Biochemist: The binder is a nanobody covering a face made mostly of strands, with loops at its edges, on a lipoprotein from Gammaproteobacteria.

The target, possibly one domain of the protein, is MERRAFTSLLCLMLLGFQAQASSTYRCNSRLVSLEATTTEVRSKCGEPASSSLVGYKEVIDDYGYRQEVAVEEWIYGPNHGMLHFLRFEGSRLRGIRSRRGN

The starting nanobody, numbered sequentially along its chain, is QVQLQESGGGLVQPGGSLRLSCAASGRTFGILIMSWFRQAPGKEREFVAVAIVGSGRTFYADSVQGRFTVSRDDAKNTVYLQMNSLKPEDTAVYYCAIERASLSGSYDEYWGQGTQVTVSS

Predicted starting complex, target first:
């Protein structure tokens, strides 16, 4: 079963949520938001438990030219049983997803 | 795009040990975590253990803490579950699962077919 097929279980069996998307990540008393740089996130939240290169993505710059940017996934946690996945494109935070590790 | 092959299940007496294996093959780039779940007859699937790829960090359900150990062989893309001090309550089908990040920003989840573990005297 692909991940998209599992969304059909939303109304019945979403016990132990797969994941929740959000626009902010709180590390203790600090907050990072989408578009934060890797430097800002590392400065506020410390080193992630893991960082992985996912691949490269083509984007169109302000002049219409194709550029390649690295796509990275950082994992924070477990924090109180939660794993936090921060997705970076070209060193900018583009996605935040959290789910229970347990 | 990712195939998971579990092995190592079987019948064992209480107090015994088993080691489960789950080998990932296919498009394994971008795997973030590898996990074990189990499902006993008539029950909902429950979390057992997780290994975070790259860091060596692991996390366990309370019911198996101290008895089960998850580990990973990076060269083989294989995760293991060492199960010690087995109890009849550990009887279940054990599933390996992974989460993989995609370039589109979605996350793909893959599951193995499961391997039966039976603990009975």
């Amino acid at each position: 079963m692909e991940r998209r097929a599992f969304t059909s279980l939303l109304c019945l069996m979403l016990l132990g949520f797969q994941a929740q998307a959000s626009s902010t990540y709180r590390c203790n008393s600090r907050l990072v938001s989408l578009e934060a740089t890797t430097t800002e996130v590392r400065s506020k939240c410390g080193e992630p438990a893991s960082s992985s290169l996912v691949g490269y993505k083509e984007v169109i710059d302000d002049y219409g030219y194709r550029q390649e940017v690295a796509v990275e996934e950082w994992i924070y946690g477990p924090n109180h049983g939660m794993l936090h996945f921060l997705r970076f494109e070209g060193s900018r935070l583009r996605g935040i997803r959290s789910r229970r590790g347990n | 795009q990712v195939q998971l092959q579990e092995s190592g299940g079987g019948l064992v007496q209480p107090g015994g040990s088993l080691r489960l294996s789950c080998a990932a093959s296919g498009r394994t780039f971008g795997i973030l975590i590898m996990s074990w779940f189990r499902q006993a007859p008539g029950k909902e699937r429950e979390f057992v253990a997780v290994a975070i790829v790259g860091s060596g960090r692991t996390f366990y359900a309370d019911s198996v803490q101290g008895r089960f150990t998850v580990s990973r062989d990076d060269a083989k893309n294989t995760v293991y579950l060492q199960m010690n001090s087995l109890k009849p309550e550990d009887t279940a089908v054990y599933y390996c699962a992974i989460e993989r990040a995609s370039l589109s920003g979605s996350y793909d989840e893959y599951w193995g077919q499961g391997t039966q573990v039976t603990v009975s005297s």

What does that surface offer?

Structural biologist: The target mixes hydrophobic side chains, such as Val54, Ile75 and Phe85, with charged Glu73, Arg97 and Arg99. All structures and binding effects here are computed, and none is measured. Each step mutates the template, the best design so far.

Biochemist: Nanobody Tyr107, in CDR3, hydrogen-bonds to target Glu73 and lies against Arg97. What does Y107K do?

Structural biologist: Predicted affinity hardly moves, so the template stays. Lysine finds no lasting partner, despite the nearby acid, which suggests the tyrosine's contacts are dispensable here.

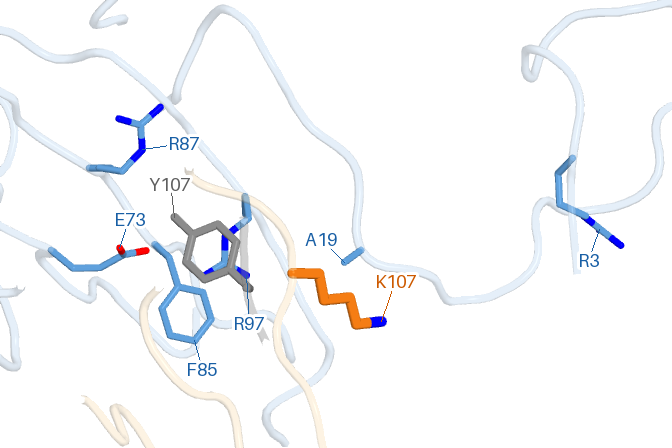
Y107K near target Glu73 and Arg97, with the old side chain gray, the new one orange and target residues blue. Dashes in these pictures mark polar contacts in a single prediction; the text goes by what most predictions agree on, which may be fewer bonds.

Biochemist: Ala101, also in CDR3, rests on target Val54. How does A101H fare?

Structural biologist: It brings a large predicted loss, and the complex cannot be modelled reliably. The ring may need more room than a methyl group leaves.

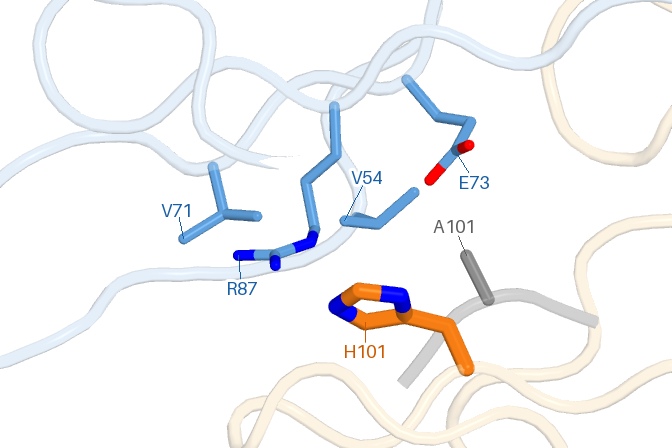
A101H beside target Val54, Val71 and Glu73.

Biochemist: In CDR1, Ile33 grazes target Ile75, Leu83 and Arg99. What about I33E?

Structural biologist: The calculation strongly disfavors it and leaves the binding geometry uncertain. Glutamate could in principle pair with the arginine, but shedding water beside hydrophobic residues probably costs too much.

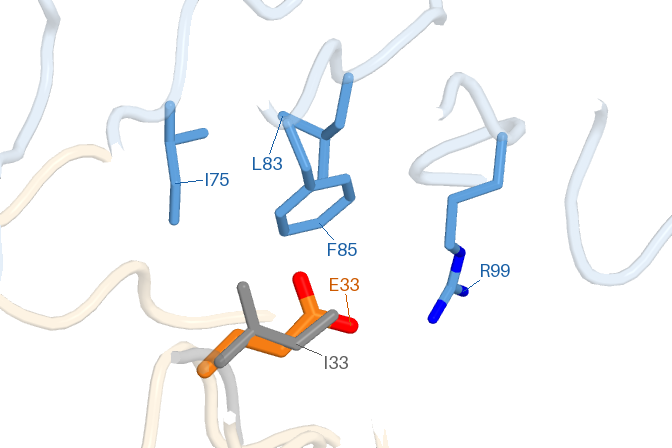
I33E laid onto the earlier pose, near target Ile75, Leu83 and Arg99.

Biochemist: Gly54 in CDR2 only brushes target Ser50. What happens with G54S?

Structural biologist: It is predicted to bind far worse, with no dependable placement. So light a contact doesn't explain that; perhaps the loop needs backbone angles that only glycine adopts easily.

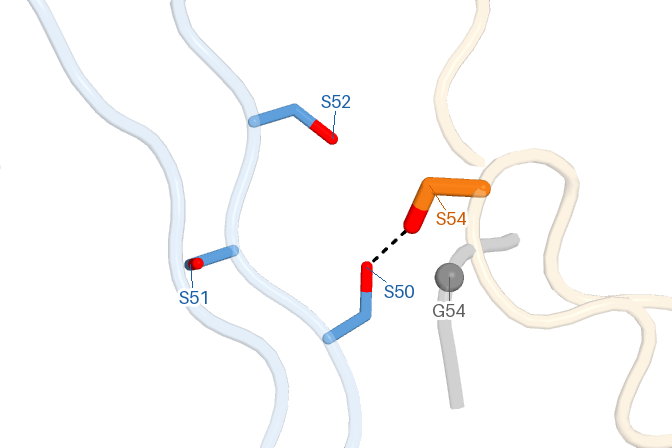
G54S beside target Ser50, Ser51 and Ser52.

Biochemist: Back to Ala101, against target Val54. And A101R?

Structural biologist: Predicted affinity falls steeply, and no convincing complex emerges. Arginine and histidine both add bulk and polarity, so this spot probably suits something small and nonpolar.

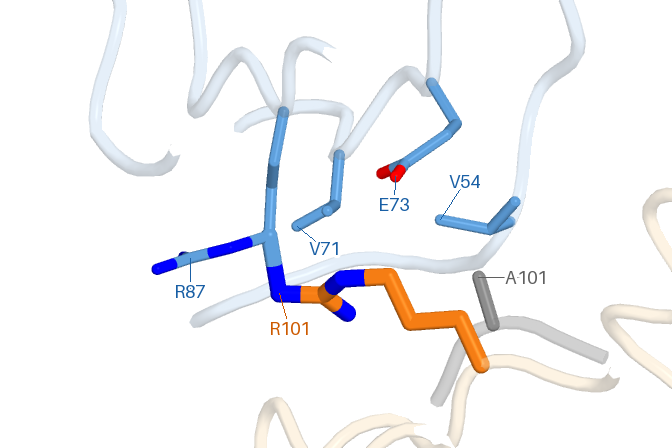
A101R near target Val54, Glu73 and Arg87.

Biochemist: What does G54L do to the glycine that skims target Ser50?

Structural biologist: That is a predicted loss, again without a trustworthy structure. It is milder than with the smaller serine, so losing glycine's backbone freedom is a likelier cause than crowding alone.

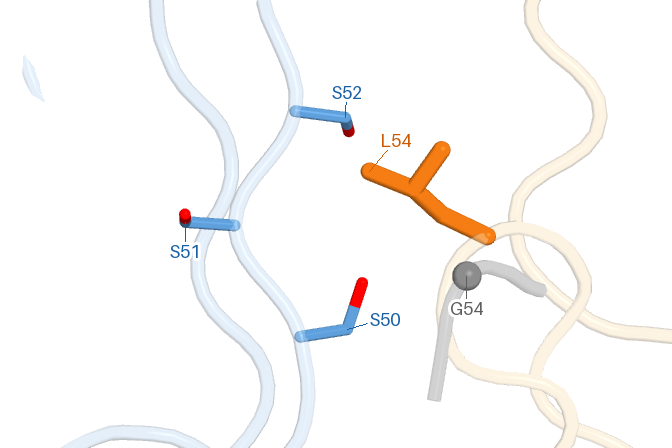
G54L beside target Ser50, Ser51 and Ser52.

Biochemist: Leu103 in CDR3 sits against target Val54, Gly55, Tyr56 and Val71. What follows from L103G?

Structural biologist: A large predicted gain, making this the template. Glycine only skims that patch, but nanobody Ala101 now also meets target Glu73. Removing the side chain may let the loop settle better, so leucine's contacts need not have been helping.

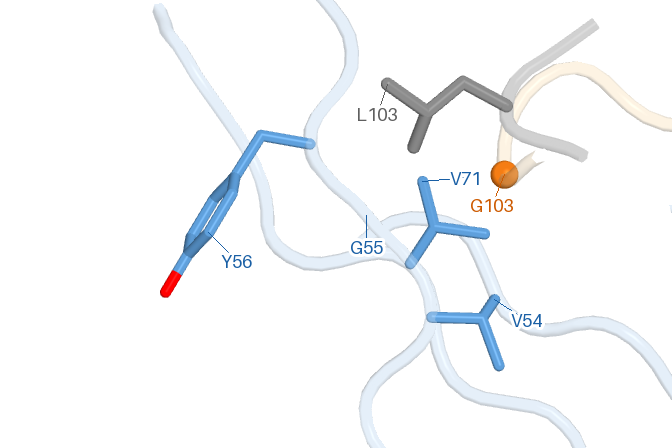
L103G near target Val54, Gly55, Tyr56 and Val71.

Biochemist: Phe29 in CDR1 covers target Leu53 and Val54. How about F29S?

Structural biologist: It is predicted to bind much worse, and its position on the target becomes doubtful. A small, polar serine presumably cannot bury that hydrophobic pair as the ring does.

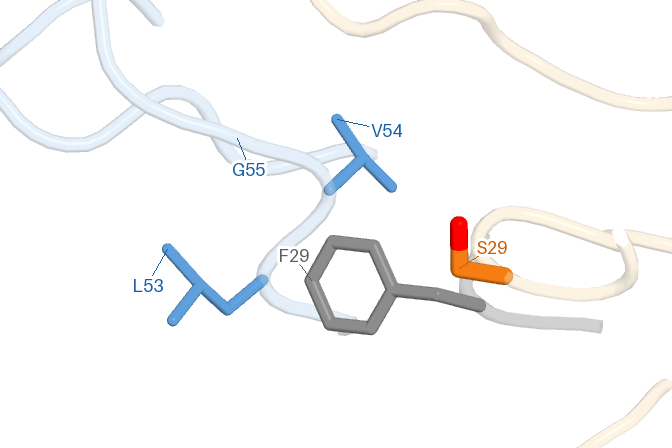
F29S beside target Leu53, Val54 and Gly55.

Biochemist: Nearby, nanobody Leu32 presses against target Glu73 and Phe85. What does L32Q give?

Structural biologist: Predicted affinity falls sharply, with no reliable model of the complex. Glutamine is similar in size, so the likely problem is an amide where Phe85 had a hydrocarbon neighbor.

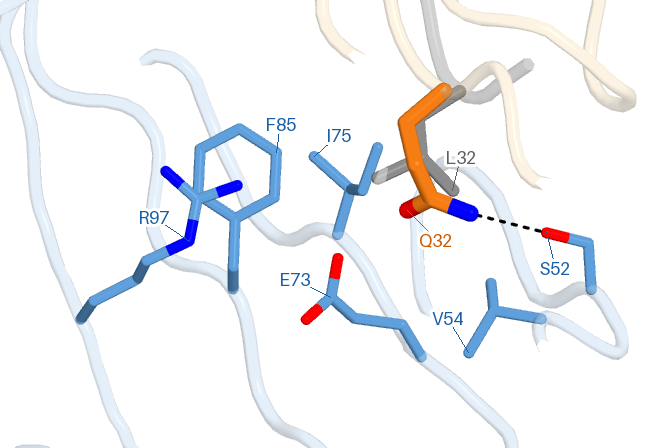
L32Q among target Val54, Glu73, Ile75 and Phe85.

Biochemist: Arg57 in CDR2 contacts target Ala49 and hydrogen-bonds to the Gly77 backbone. What about R57W?

Structural biologist: The calculation shows no real preference, and arginine stays. Tryptophan lies against target Ala49 and Pro78 without the hydrogen bond, suggesting that bond is not essential.

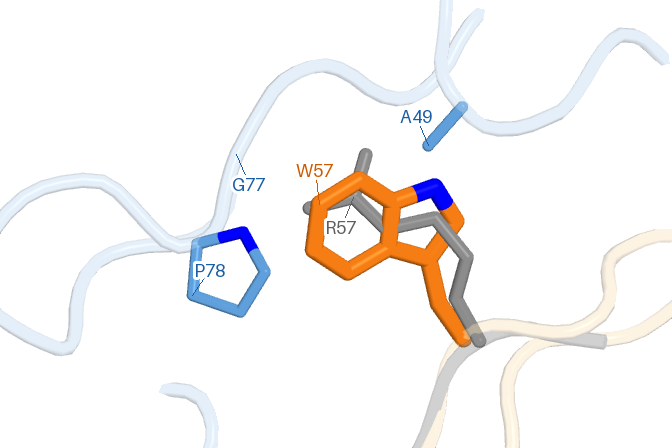
R57W near target Ala49, Gly77 and Pro78.

Biochemist: This step pairs L32R with I52R. Leu32 touches target Glu73 and Phe85, while Ile52, in CDR2, touches target Ile75. The result?

Structural biologist: The calculation strongly disfavors the pair and cannot place the nanobody with confidence. Both put charge against hydrophobic surface, a plausible cause, though their separate effects are unknown.

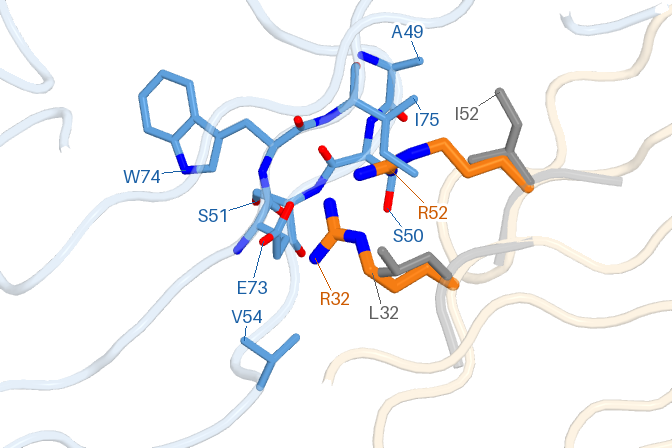
L32R and I52R laid onto the earlier pose, near target Ser50, Glu73 and Ile75.

Biochemist: And I52L with E109M? Ile52 rests on target Ile75, and Glu109, in CDR3, grazes target Arg99.

Structural biologist: Predicted affinity rises, and both mutations enter the template. Leu52 reaches target Ala49 and Ser50 as well as Ile75, while Met109 still only grazes Arg99. Nanobody Val53 loses a backbone hydrogen bond to Ser50. Better nonpolar packing may be responsible, but neither mutation can be credited alone.

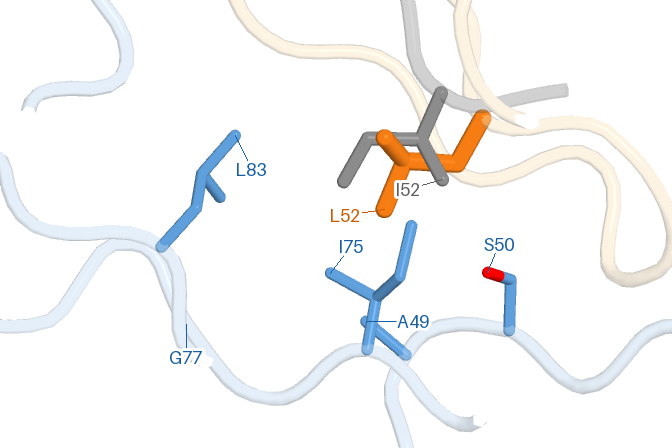
I52L near target Ala49, Ser50 and Ile75.

Biochemist: Ser55 in CDR2 now hydrogen-bonds to the backbone of target Ala49 and touches Ser50. What does S55Q do?

Structural biologist: It is predicted to bind better and is carried forward. Glutamine itself keeps no persistent contact. Elsewhere, nanobody Val53 meets target Ser52, Phe59 meets Leu83, and Arg57 regains its bond to Gly77, while Leu52 leaves Ala49 and Ser50. The benefit may come indirectly, from CDR2 reseating.

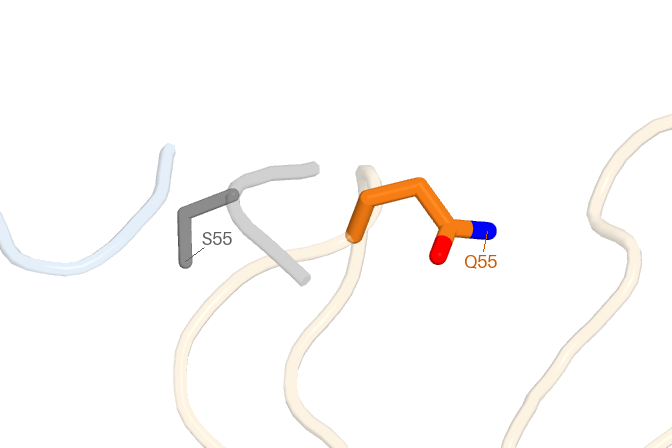
S55Q, with the old binder laid onto the new pose and no target residue close enough to draw.

Biochemist: Glu99 in CDR3 forms salt bridges with target Arg97 and Arg99. How does E99Y come out?

Structural biologist: Predicted binding is about level, so glutamate remains. Tyrosine lies against target Phe85 and Arg99, and this aromatic packing may make up for the lost salt bridges.

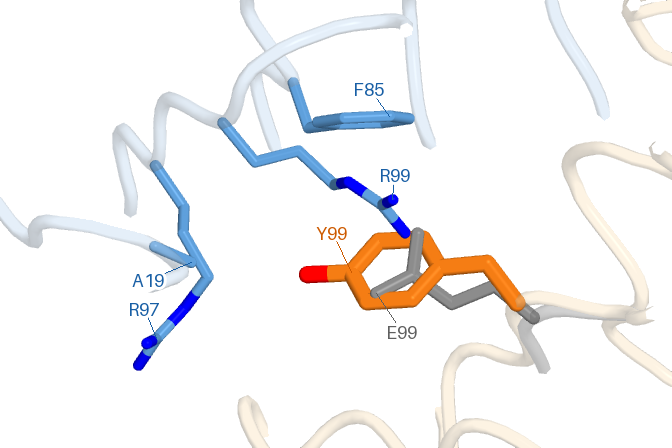
E99Y near target Phe85, Arg97 and Arg99.

Biochemist: Nanobody Ile33 now rests against target Phe85. What about I33R?

Structural biologist: There is a large predicted loss, with no credible docked arrangement. Since both charges fare badly here, the position probably needs to stay nonpolar.

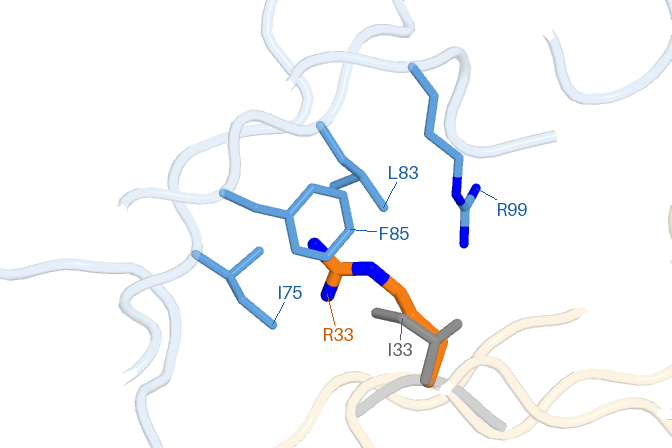
I33R laid onto the earlier pose, near target Ile75, Leu83, Phe85 and Arg99.

Biochemist: What of G103S with Y107G? Gly103 skims target Val54, Val71 and Arg87; Tyr107 hydrogen-bonds to Glu73 and touches Arg97.

Structural biologist: Together they are predicted to bind far worse. The nanobody shifts, Ser103 holds no stable contact, Gly107 just brushes Arg97, and Ala101 loses target Glu73. CDR3 may be reshaped, but either mutation could be the cause.

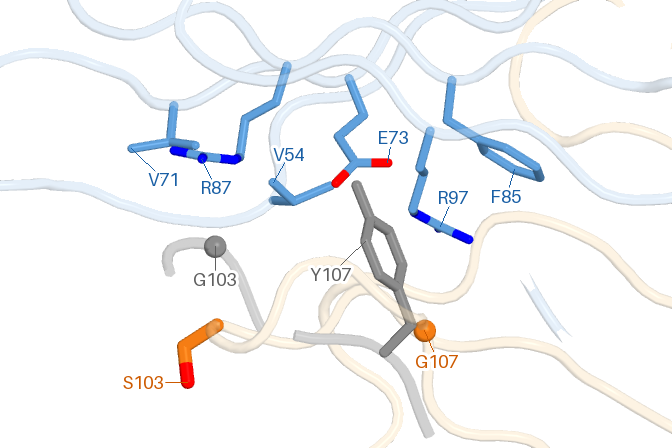
G103S and Y107G near target Val54, Val71, Glu73 and Arg97.

Biochemist: Gly105, in the same loop, lightly touches target Arg87. And G105S?

Structural biologist: Predicted affinity falls a long way, although serine makes the same faint contact. The contacts offer no explanation; the loop's shape may depend on glycine.

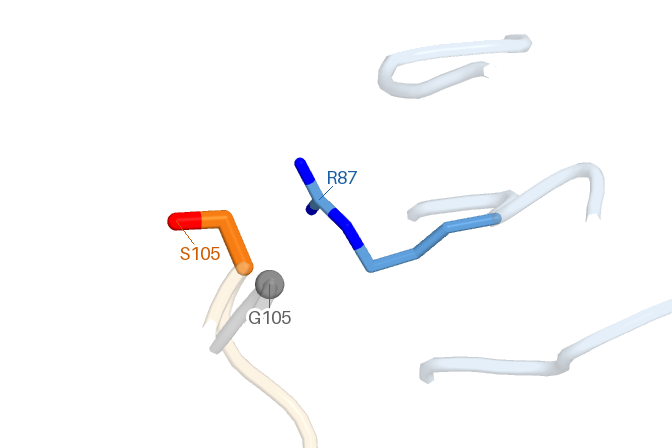
G105S beside target Arg87.

Biochemist: Returning to nanobody Arg57, against target Ala49 and bonded to Gly77, what does R57S do?

Structural biologist: The calculation rates it about equal, leaving the template unchanged. Serine merely grazes Ala49. With tryptophan also tolerated, this position seems to contribute little.

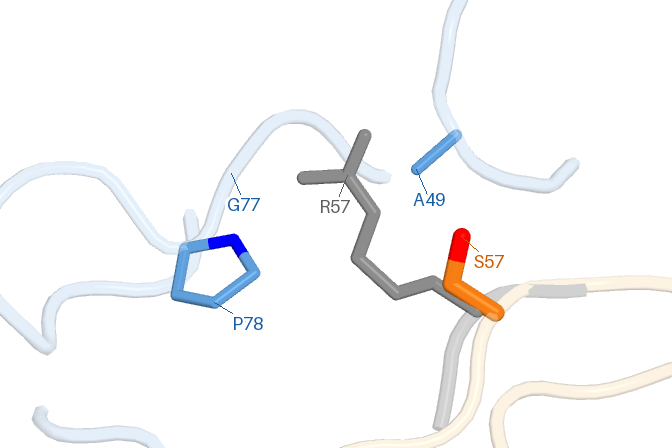
R57S near target Ala49, Gly77 and Pro78.

Biochemist: Which design comes out best overall?

Structural biologist: The one carrying I52L, S55Q, L103G and E109M. It is predicted to bind far better than the start, with a confidently modelled interface in which nanobody Phe37, Met109 and Trp111 also gather on target Phe17.

Its sequence is QVQLQESGGGLVQPGGSLRLSCAASGRTFGILIMSWFRQAPGKEREFVAVALVGQGRTFYADSVQGRFTVSRDDAKNTVYLQMNSLKPEDTAVYYCAIERASGSGSYDMYWGQGTQVTVSS

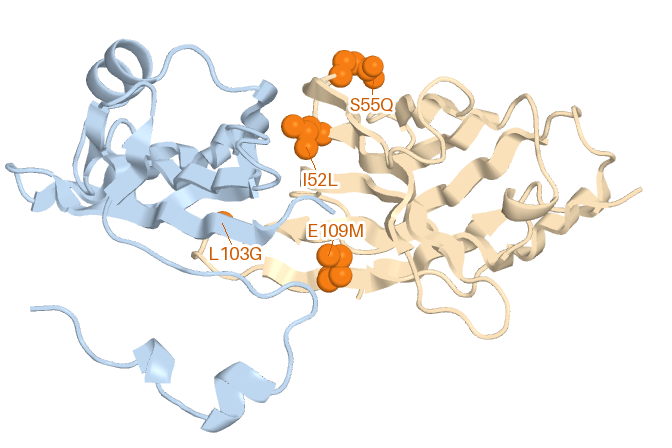
The final complex, with the target pale blue, the binder pale orange and side chains that differ from the start as orange spheres.

Biochemist: So what does this target want from a binder?

Structural biologist: The predictions favor a hydrophobic CDR1, with Phe29 over target Leu53 and Val54, and Leu32 and Ile33 against target Phe85. They favor a compact, flexible CDR3, with small Ala101 against target Val54 and glycines at 103 and 105. In CDR2 they favor keeping Gly54, glutamine over serine at 55, and leucine at 52, at least together with Met109.

The polar contacts of nanobody Arg57, Glu99 and Tyr107 look individually replaceable. What the calculation disfavors is polarity or charge at those CDR1 positions, large polar side chains at 101, and replacing the glycines at 54 and 105, however little they seem to touch.